# A helical minibinder against an EpsF homolog

The chemical problem at this site was to cover a hydrophobic helical face, rich in isoleucine, while also satisfying the charged and hydrogen-bonding groups beside it. The target was a probable glucosyltransferase, an EpsF homolog from Geomicrobium, and the binder was a miniprotein of 73 residues. All structures and binding effects described here were predicted by computation, and none should be taken as an experimental finding.

Target sequence: MILVVLGTQELPFTRLLEQVNNLKEKGVIEEEIIVQNGHTPADQFAHLNATPFFSYDEMSELYDQASVIISHGGTGSLITGIKKNKPVIAVARLSQHGEHNDDHQTEIVAQFKETEHIIASDSLEEDIKRAFAGFKPAPYESGQTQIITMIRNYINNI

Starting binder: MTKEEIEKEMREIAGAIKVLLGQMEAIHALRPENISDKKESAKAQLAKDTAFHNHYVLVLRLIRRYEELRRML

Predicted complex (target, then binder):
Amino acid sequence: MILVVLGTQELPFTRLLEQVNNLKEKGVIEEEIIVQNGHTPADQFAHLNATPFFSYDEMSELYDQASVIISHGGTGSLITGIKKNKPVIAVARLSQHGEHNDDHQTEIVAQFKETEHIIASDSLEEDIKRAFAGFKPAPYESGQTQIITMIRNYINNI
Amino acid sequence: MTKEEIEKEMREIAGAIKVLLGQMEAIHALRPENISDKKESAKAQLAKDTAFHNHYVLVLRLIRRYEELRRML
Repeated sequence: MILVVLGTQELPFTRLLEQVNNLKEKGVIEEEIIVQNGHTPADQFAHLNATPFFSYDEMSELYDQASVIISHGGTGSLITGIKKNKPVIAVARLSQHGEHNDDHQTEIVAQFKETEHIIASDSLEEDIKRAFAGFKPAPYESGQTQIITMIRNYINNI
Repeated sequence: MTKEEIEKEMREIAGAIKVLLGQMEAIHALRPENISDKKESAKAQLAKDTAFHNHYVLVLRLIRRYEELRRML
């Protein structure tokens, strides 16, 4: 099963749903697709099983059942998949498409890509193939002490 | 930009980084593992890690801008 997570942003992310639906229609995706669509209308997509919001326990179970997670660039959604050692494909919401008020999600996605925790989406079809071919996400390590030390040293030396 | 304008923005960015660092230290000090309910502990840990990472991304953006300004001097 593939889990698609759009988050709670009120602006629509129809672009992602269109891509996933088209890949299912073309037979590129053979797996069942479950979508947490939030505020994005999804009734027009024949190949998607969409629910606006799941409970915490329902989402946790869906993450556990998923073979691959396709997620918007929300930090909480990404960390949830990473902590469960799931292949996560991140598609950042973009302001140019009216999906977010700014492009902050691109920075979030770039950071997790740099640490090898996720696949930052460039071509969703190829990214799905890579995820099923055995993408091995790096284990989640908070590193909070090391990060705080690095920032403290930086600010003390400028 | 003038030299004075660049230096003013750099001071403002340094101040913002200090504020964010203090907030990150407070988030890091949280101990969700001390919550006895296993589900509530996990929810709190996710919230802690999420908030910490969001602050870190903001700090990195500010550092990038600071370094761009420094190169203009």

The binder's first helix lay along target Ile148, Ile151 and Ile155. Its second helix ran from target Tyr56 and Asp57, past Thr75 and Lys83, to Tyr154 and Ile158. Each mutant was made from the best design so far, the incumbent, and compared with it.

## The polar patch around target Lys83

The D49Q, E67Q mutant looked, honestly, like a step backward in predicted binding. Binder Asp49, on the second helix, had formed a salt bridge with target Lys83, hydrogen-bonded to Gln144 and rested against Tyr140. Gln49 engaged only the lysine, through packing and a hydrogen bond. Farther along, binder Gln67 kept the hydrogen bond that Glu67 had made to target Tyr154 but lost the packing. The missing salt bridge was a plausible cause, though the two changes could not be separated. The starting design stayed the incumbent.

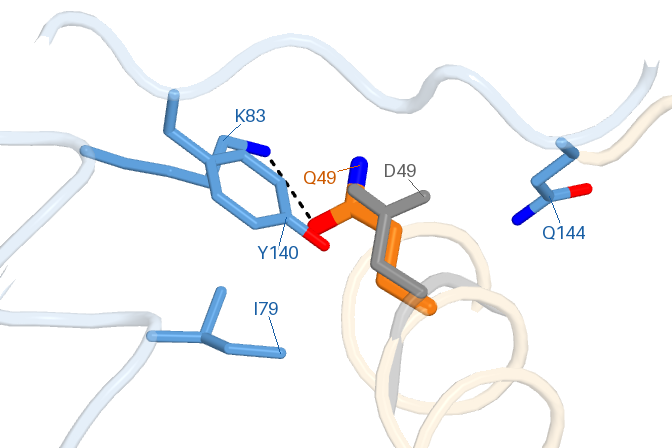
D49Q, with the old side chain in gray, the new one in orange, and target Ile79, Lys83, Tyr140 and Gln144 in blue. Throughout, dashed lines are the polar contacts of just the one model drawn; the text follows the consensus of the predictions, so the two can differ.

As for D49A with L58H, this binder was predicted to hold the target more loosely. Binder Ala49 touched target Ile79, but a methyl group could replace none of the aspartate's polar bonds. On the same helix, Leu58 had only grazed target His104, and His58 found no lasting partner. Suspicion again fell on position 49, without proof, and neither change was kept.

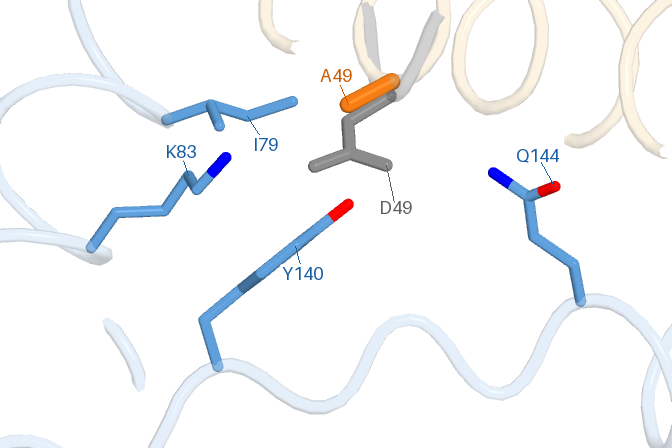
D49A beside target Ile79, Lys83, Tyr140 and Gln144.

## The rim and the surface beyond it

For predicted binding, A42E with L73Q was beneficial. Binder Glu42, early in the second helix, merely brushed target Tyr56, as the alanine had. The binder's terminal residue 73 made no stable contact as either leucine or glutamine. Elsewhere, binder Asp49 gained a hydrogen bond to target Tyr140, but contacts at the changed positions did not explain the gain. This mutant became the incumbent.

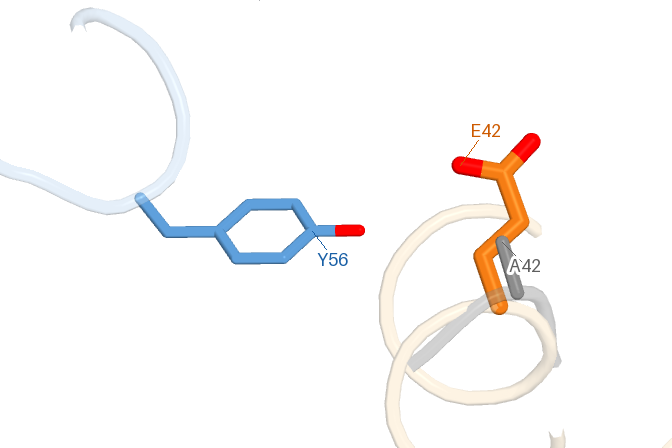
A42E beside target Tyr56.

The G15E, L30I mutant looked like an improvement in the predictions. Binder position 15 sat in the first helix and position 30 in a loop, and neither engaged the target steadily before or after. Glutamate generally suits a helix better than glycine, so an effect on the binder's own fold was conceivable, but the contacts offered no explanation. Both changes were carried forward.

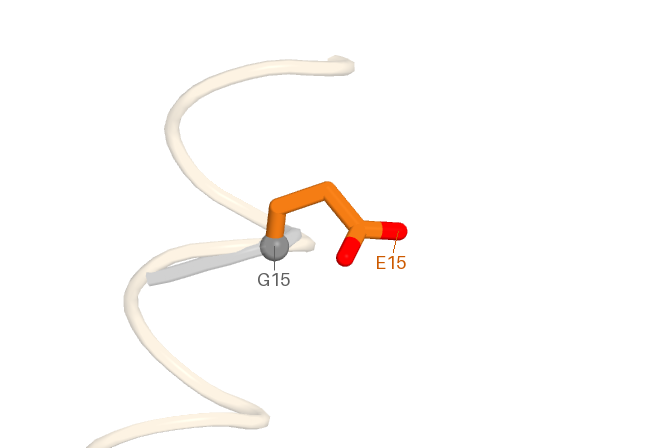
G15E, with no target residue near enough to be drawn.

## The second helix across the middle of the site

With Y56L and I63V, the binder was predicted to bind far more loosely. The ring of binder Tyr56 had spanned target Ile147, Met150 and Ile151, whereas Leu56 reached only Ile147. Binder Val63 still lay against target Tyr154, as the isoleucine had. Lost hydrophobic coverage at position 56 therefore seemed the likelier cause, although it was not tested alone. The incumbent stood.

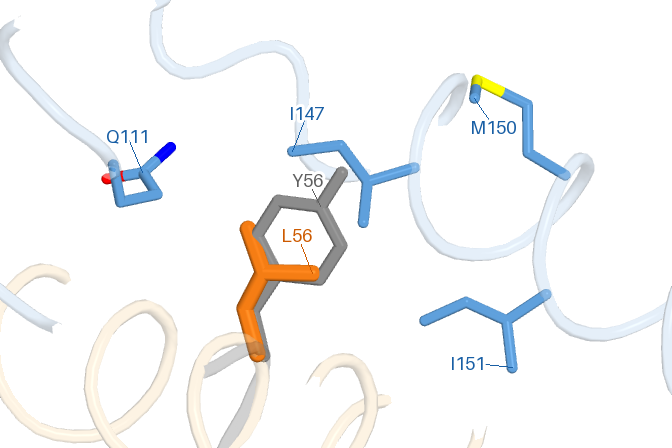
Y56L among target Gln111, Ile147, Met150 and Ile151.

For modelled binding, D49E with R61D was very harmful. Binder Glu49 preserved the salt bridge to target Lys83 but, one methylene longer, lost the hydrogen bonds to Tyr140 and Gln144. Binder Arg61 had hydrogen-bonded to target His104 and paired with Glu107; Asp61 instead set a negative charge near that glutamate. Binder Lys39 also lost its packing against target Tyr56. Charge repulsion and poorer polar geometry could both have contributed, and the pair was dropped.

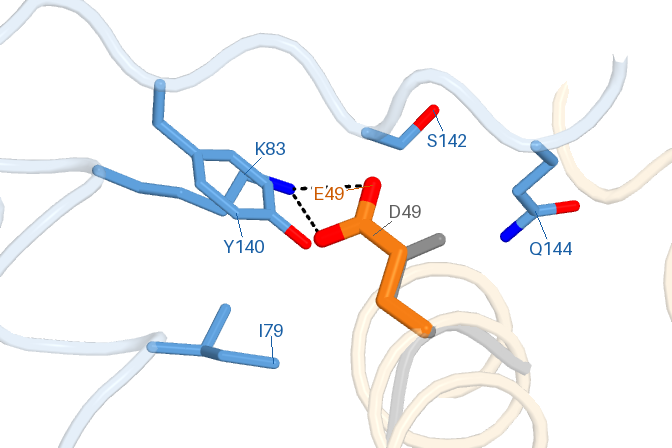
D49E with target Ile79, Lys83, Tyr140, Ser142 and Gln144.

Frankly, the T50E mutant looked like a large step backward in computed binding. Binder Thr50 had sat against target Thr75, and Glu50 touched both Thr75 and Gly76. Wider contact was no advantage here, probably because a long, charged side chain had to shed water close to the target helix with no positive partner in return. Thr50 was retained.

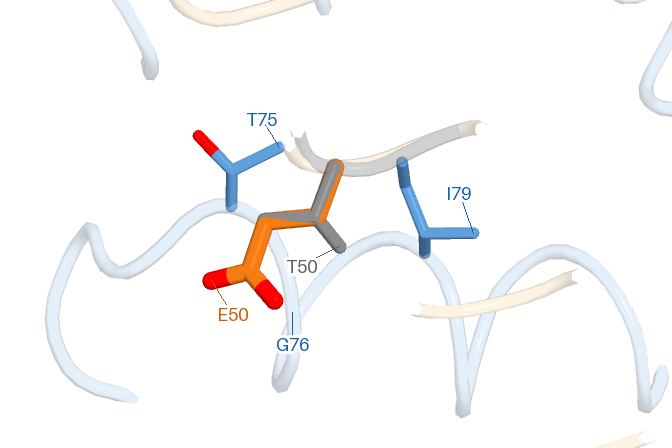
T50E next to target Thr75, Gly76 and Ile79.

In the case of H53M, the binder was predicted to grip the target more tightly. Binder His53 had contacted target Thr75, Gln111 and Phe112. Met53 kept Thr75 and Phe112, while binder Val57, a turn away, picked up packing against target His104 and Gln111. A flexible, nonpolar side chain plausibly fitted beside the phenylalanine better than a polar ring did, and may have let the neighboring turn settle. This mutant took over as the incumbent.

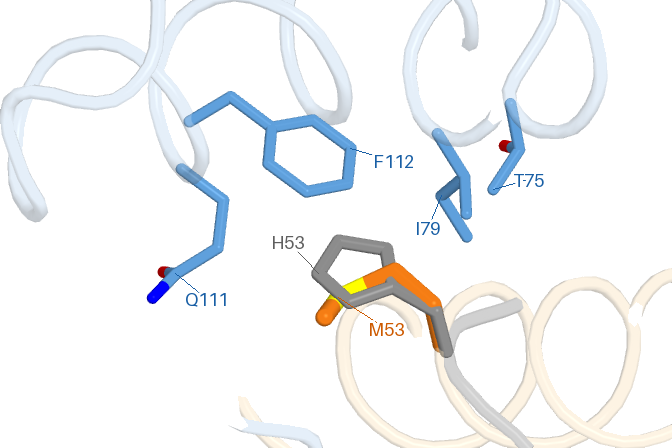
H53M among target Thr75, Ile79, Gln111 and Phe112.

The combination of L46F and T50S did severe harm to predicted binding. Binder Leu46 had nestled against target Ile79, but the bulkier Phe46 only skimmed Thr80. Binder Ser50, lacking threonine's methyl group, traded packing against target Thr75 and Gly76 for faint contact with them and Ile79. Binder Lys39 and Val57 also lost packing with target Tyr56 and Gln111, respectively, and binder Asp49 lost its hydrogen bond to target Tyr140. Such scattered losses suggested that the helix sat less well, and both changes were discarded.

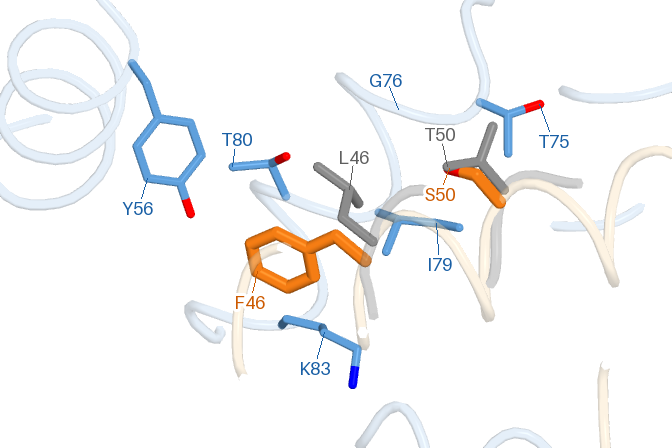
L46F and T50S facing target Tyr56, Thr75, Gly76, Ile79, Thr80 and Lys83.

The M53Y mutant looked like a major setback in the predictions. Binder Tyr53 lost methionine's contact with target Phe112 and scarcely met Thr75. Since histidine had also fared worse than methionine, this spot seemed to prefer a pliable nonpolar chain to a rigid ring with a polar group. Met53 stayed.

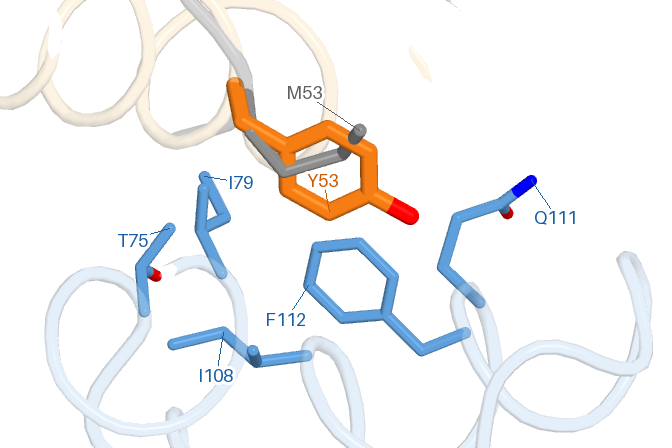
M53Y with target Thr75, Ile79, Ile108, Gln111 and Phe112.

## The target's C-terminal helix and the contacts flanking it

As for F52Q with R61Y, looser binding was predicted. Binder Phe52, in the second helix, had covered target Gln144, Ile147 and Ile148. Gln52 hydrogen-bonded to that glutamine and lay against it, but left both isoleucines. Binder Tyr61 gave up arginine's bonds to target His104 and Glu107 and formed nothing steady instead. Binder Glu25, Tyr56 and Leu58 also lost some packing. Either change could have accounted for the decline, and neither was adopted.

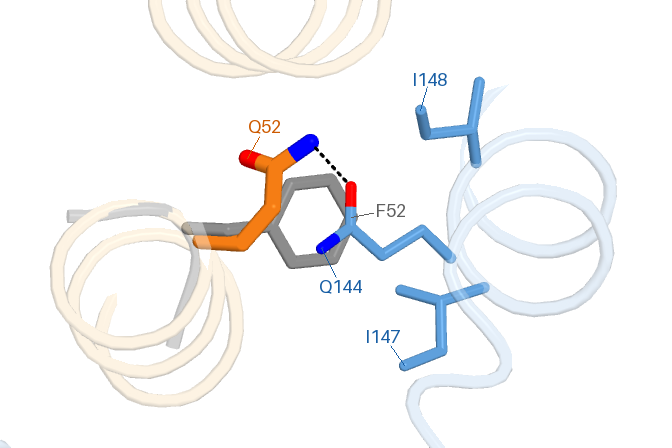
F52Q beside target Gln144, Ile147 and Ile148.

For predicted binding, I63F was essentially inconsequential. Binder Ile63 had touched target Tyr154, and the larger Phe63 extended to Met150 and Ile151 as well. Meanwhile, binder Tyr56, Val57 and Glu67 lost packing against target Ile151, Gln111 and Tyr154, respectively. The ring appeared partly to take over surface that its neighbors had already covered. The incumbent kept Ile63.

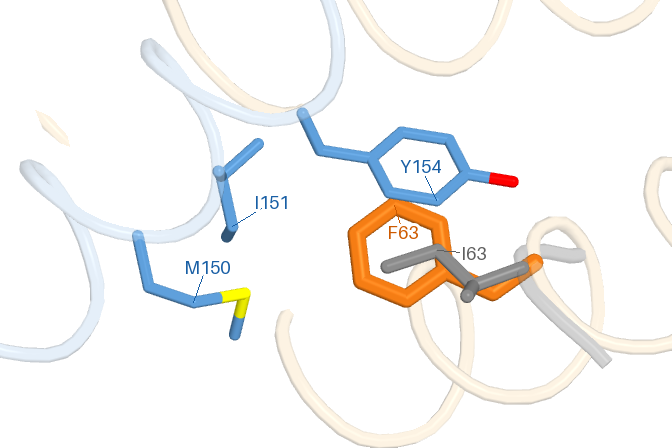
I63F against target Met150, Ile151 and Tyr154.

The K39P, E42Q mutant looked like a step backward in modelled binding. Binder Lys39 had leaned on target Tyr56 and formed a salt bridge with Asp57, and proline did neither. Binder Glu42, which in this incumbent hydrogen-bonded to target Tyr56, became a glutamine that hardly reached it. Binder Val57 and Leu58 also lost contact with target Gln111 and His104, respectively. The early part of the second helix had probably lost its anchoring, perhaps with some backbone distortion from proline. Both changes were set aside.

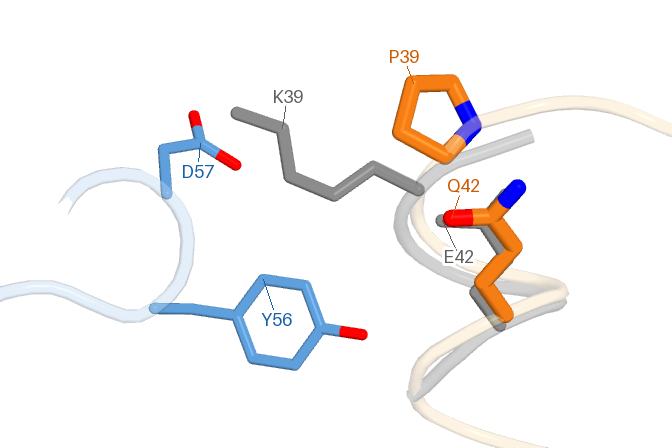
K39P and E42Q near target Tyr56 and Asp57.

With F52Y and Y56H, the binder was expected to bind more loosely. Binder Tyr52 preserved phenylalanine's packing and added a hydrogen bond to the backbone of target Gln144. Binder His56, however, kept target Ile147 while losing Met150 and Ile151, just as Leu56 had. Binder Thr50 also slipped away from target Gly76. The repeated pattern implicated the smaller side chain at position 56 and left the merit of Tyr52 unknown. The incumbent was unchanged.

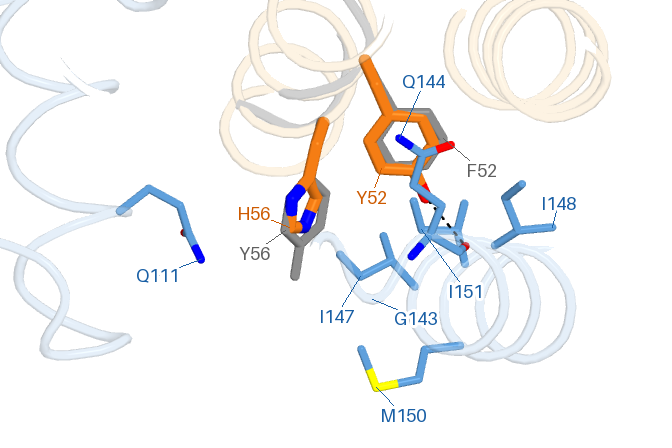
F52Y and Y56H with target Gln111, Gly143, Gln144, Ile147, Ile148, Met150 and Ile151.

For computed binding, Q23E with I63M made little difference. Binder position 23, in the first helix, had no persistent target contact in either form. Binder Met63 kept target Tyr154 and added Ile151, while binder Val57 lost target Gln111. As with phenylalanine, extra reach from position 63 brought no evident benefit, and the pair was not carried forward.

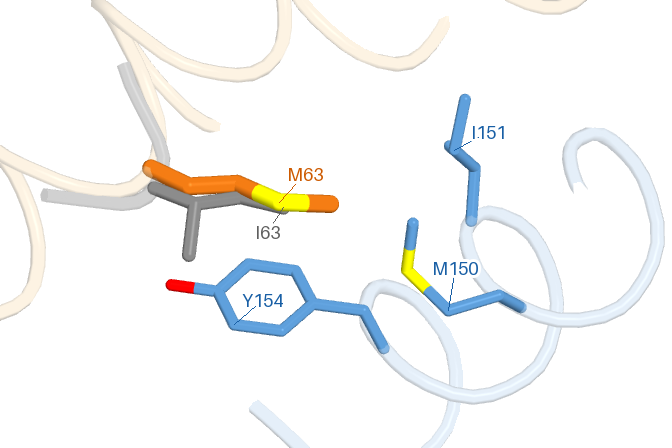
I63M beside target Met150, Ile151 and Tyr154.

Honestly, the T50H, R61Y mutant looked much worse in the predictions. Binder His50 still contacted target Thr75 and Gly76, but Tyr61 again forfeited the bonds to target His104 and Glu107. Binder Asp49 gained contact with target Ile79 and lost its hydrogen bonds to Tyr140 and Gln144. The bulkier residue at position 50 may have displaced its neighbor, compounding the loss of arginine. The mutant was rejected.

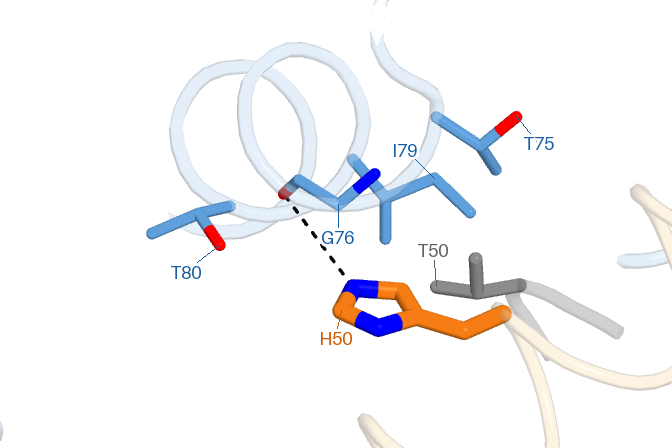
T50H next to target Thr75, Gly76, Ile79 and Thr80.

With A14T and L21I, both in the first helix, the binder was predicted to bind much like the incumbent. Binder Ala14 had been at the fringe of target Ile155 and Ile158, and Thr14 made firmer contact with Ile155. Binder Ile21 met target Ile148, Ile151 and Arg152, as leucine had, while binder Val57 lost target Gln111. These modest substitutions appeared to preserve the hydrophobic face without improving it, and neither was kept.

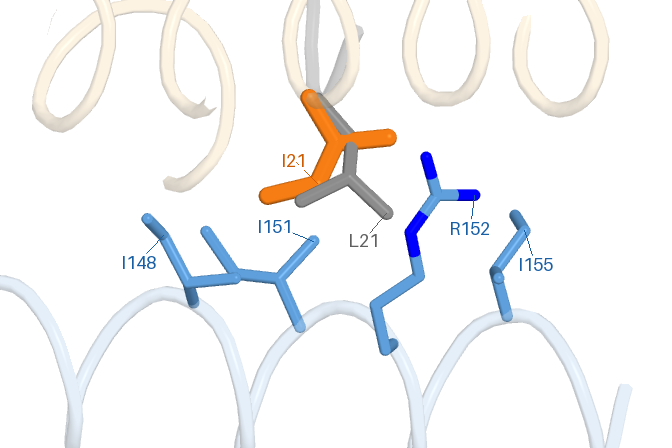
L21I among target Ile148, Ile151, Arg152 and Ile155.

## The interface as a whole

The best design carried G15E, L30I, A42E, H53M and L73Q. It was predicted to bind far better than the starting design, and its interface was modelled with confidence. Of its changes, only H53M had been tested alone.

Final binder: MTKEEIEKEMREIAEAIKVLLGQMEAIHAIRPENISDKKESEKAQLAKDTAFMNHYVLVLRLIRRYEELRRMQ

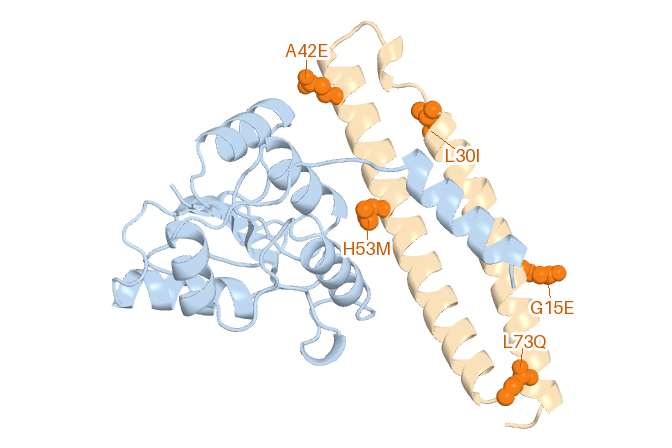
The final complex, with the target in pale blue, the binder in pale orange, and side chains that differ from the start as orange spheres.

The predictions favored broad hydrophobic coverage of the target's C-terminal helix, with large aromatic side chains at binder positions 52 and 56 spread over target Ile147, Ile148, Met150 and Ile151. Binder positions 21 and 63 seemed more permissive, accepting isoleucine at the former and phenylalanine or methionine at the latter without clear gain. Near target Thr75, where single changes gave the firmest evidence, they favored a compact threonine at binder position 50 and a flexible methionine at 53. Leucine at 46 appeared to suit target Ile79.

Around that core, they favored complementary charges: binder Asp49 with target Lys83 and the nearby Tyr140 and Gln144, binder Arg61 with target Glu107, and binder Lys39 with target Asp57. These preferences, like those at 46, 52 and 56, were inferred from paired changes. The substitutions to avoid, on this computed evidence, were long, charged or bulky side chains at binder position 50, tyrosine at 53, smaller residues at 56, an acid facing target Glu107, and replacements for Asp49 that gave up any of its polar bonds.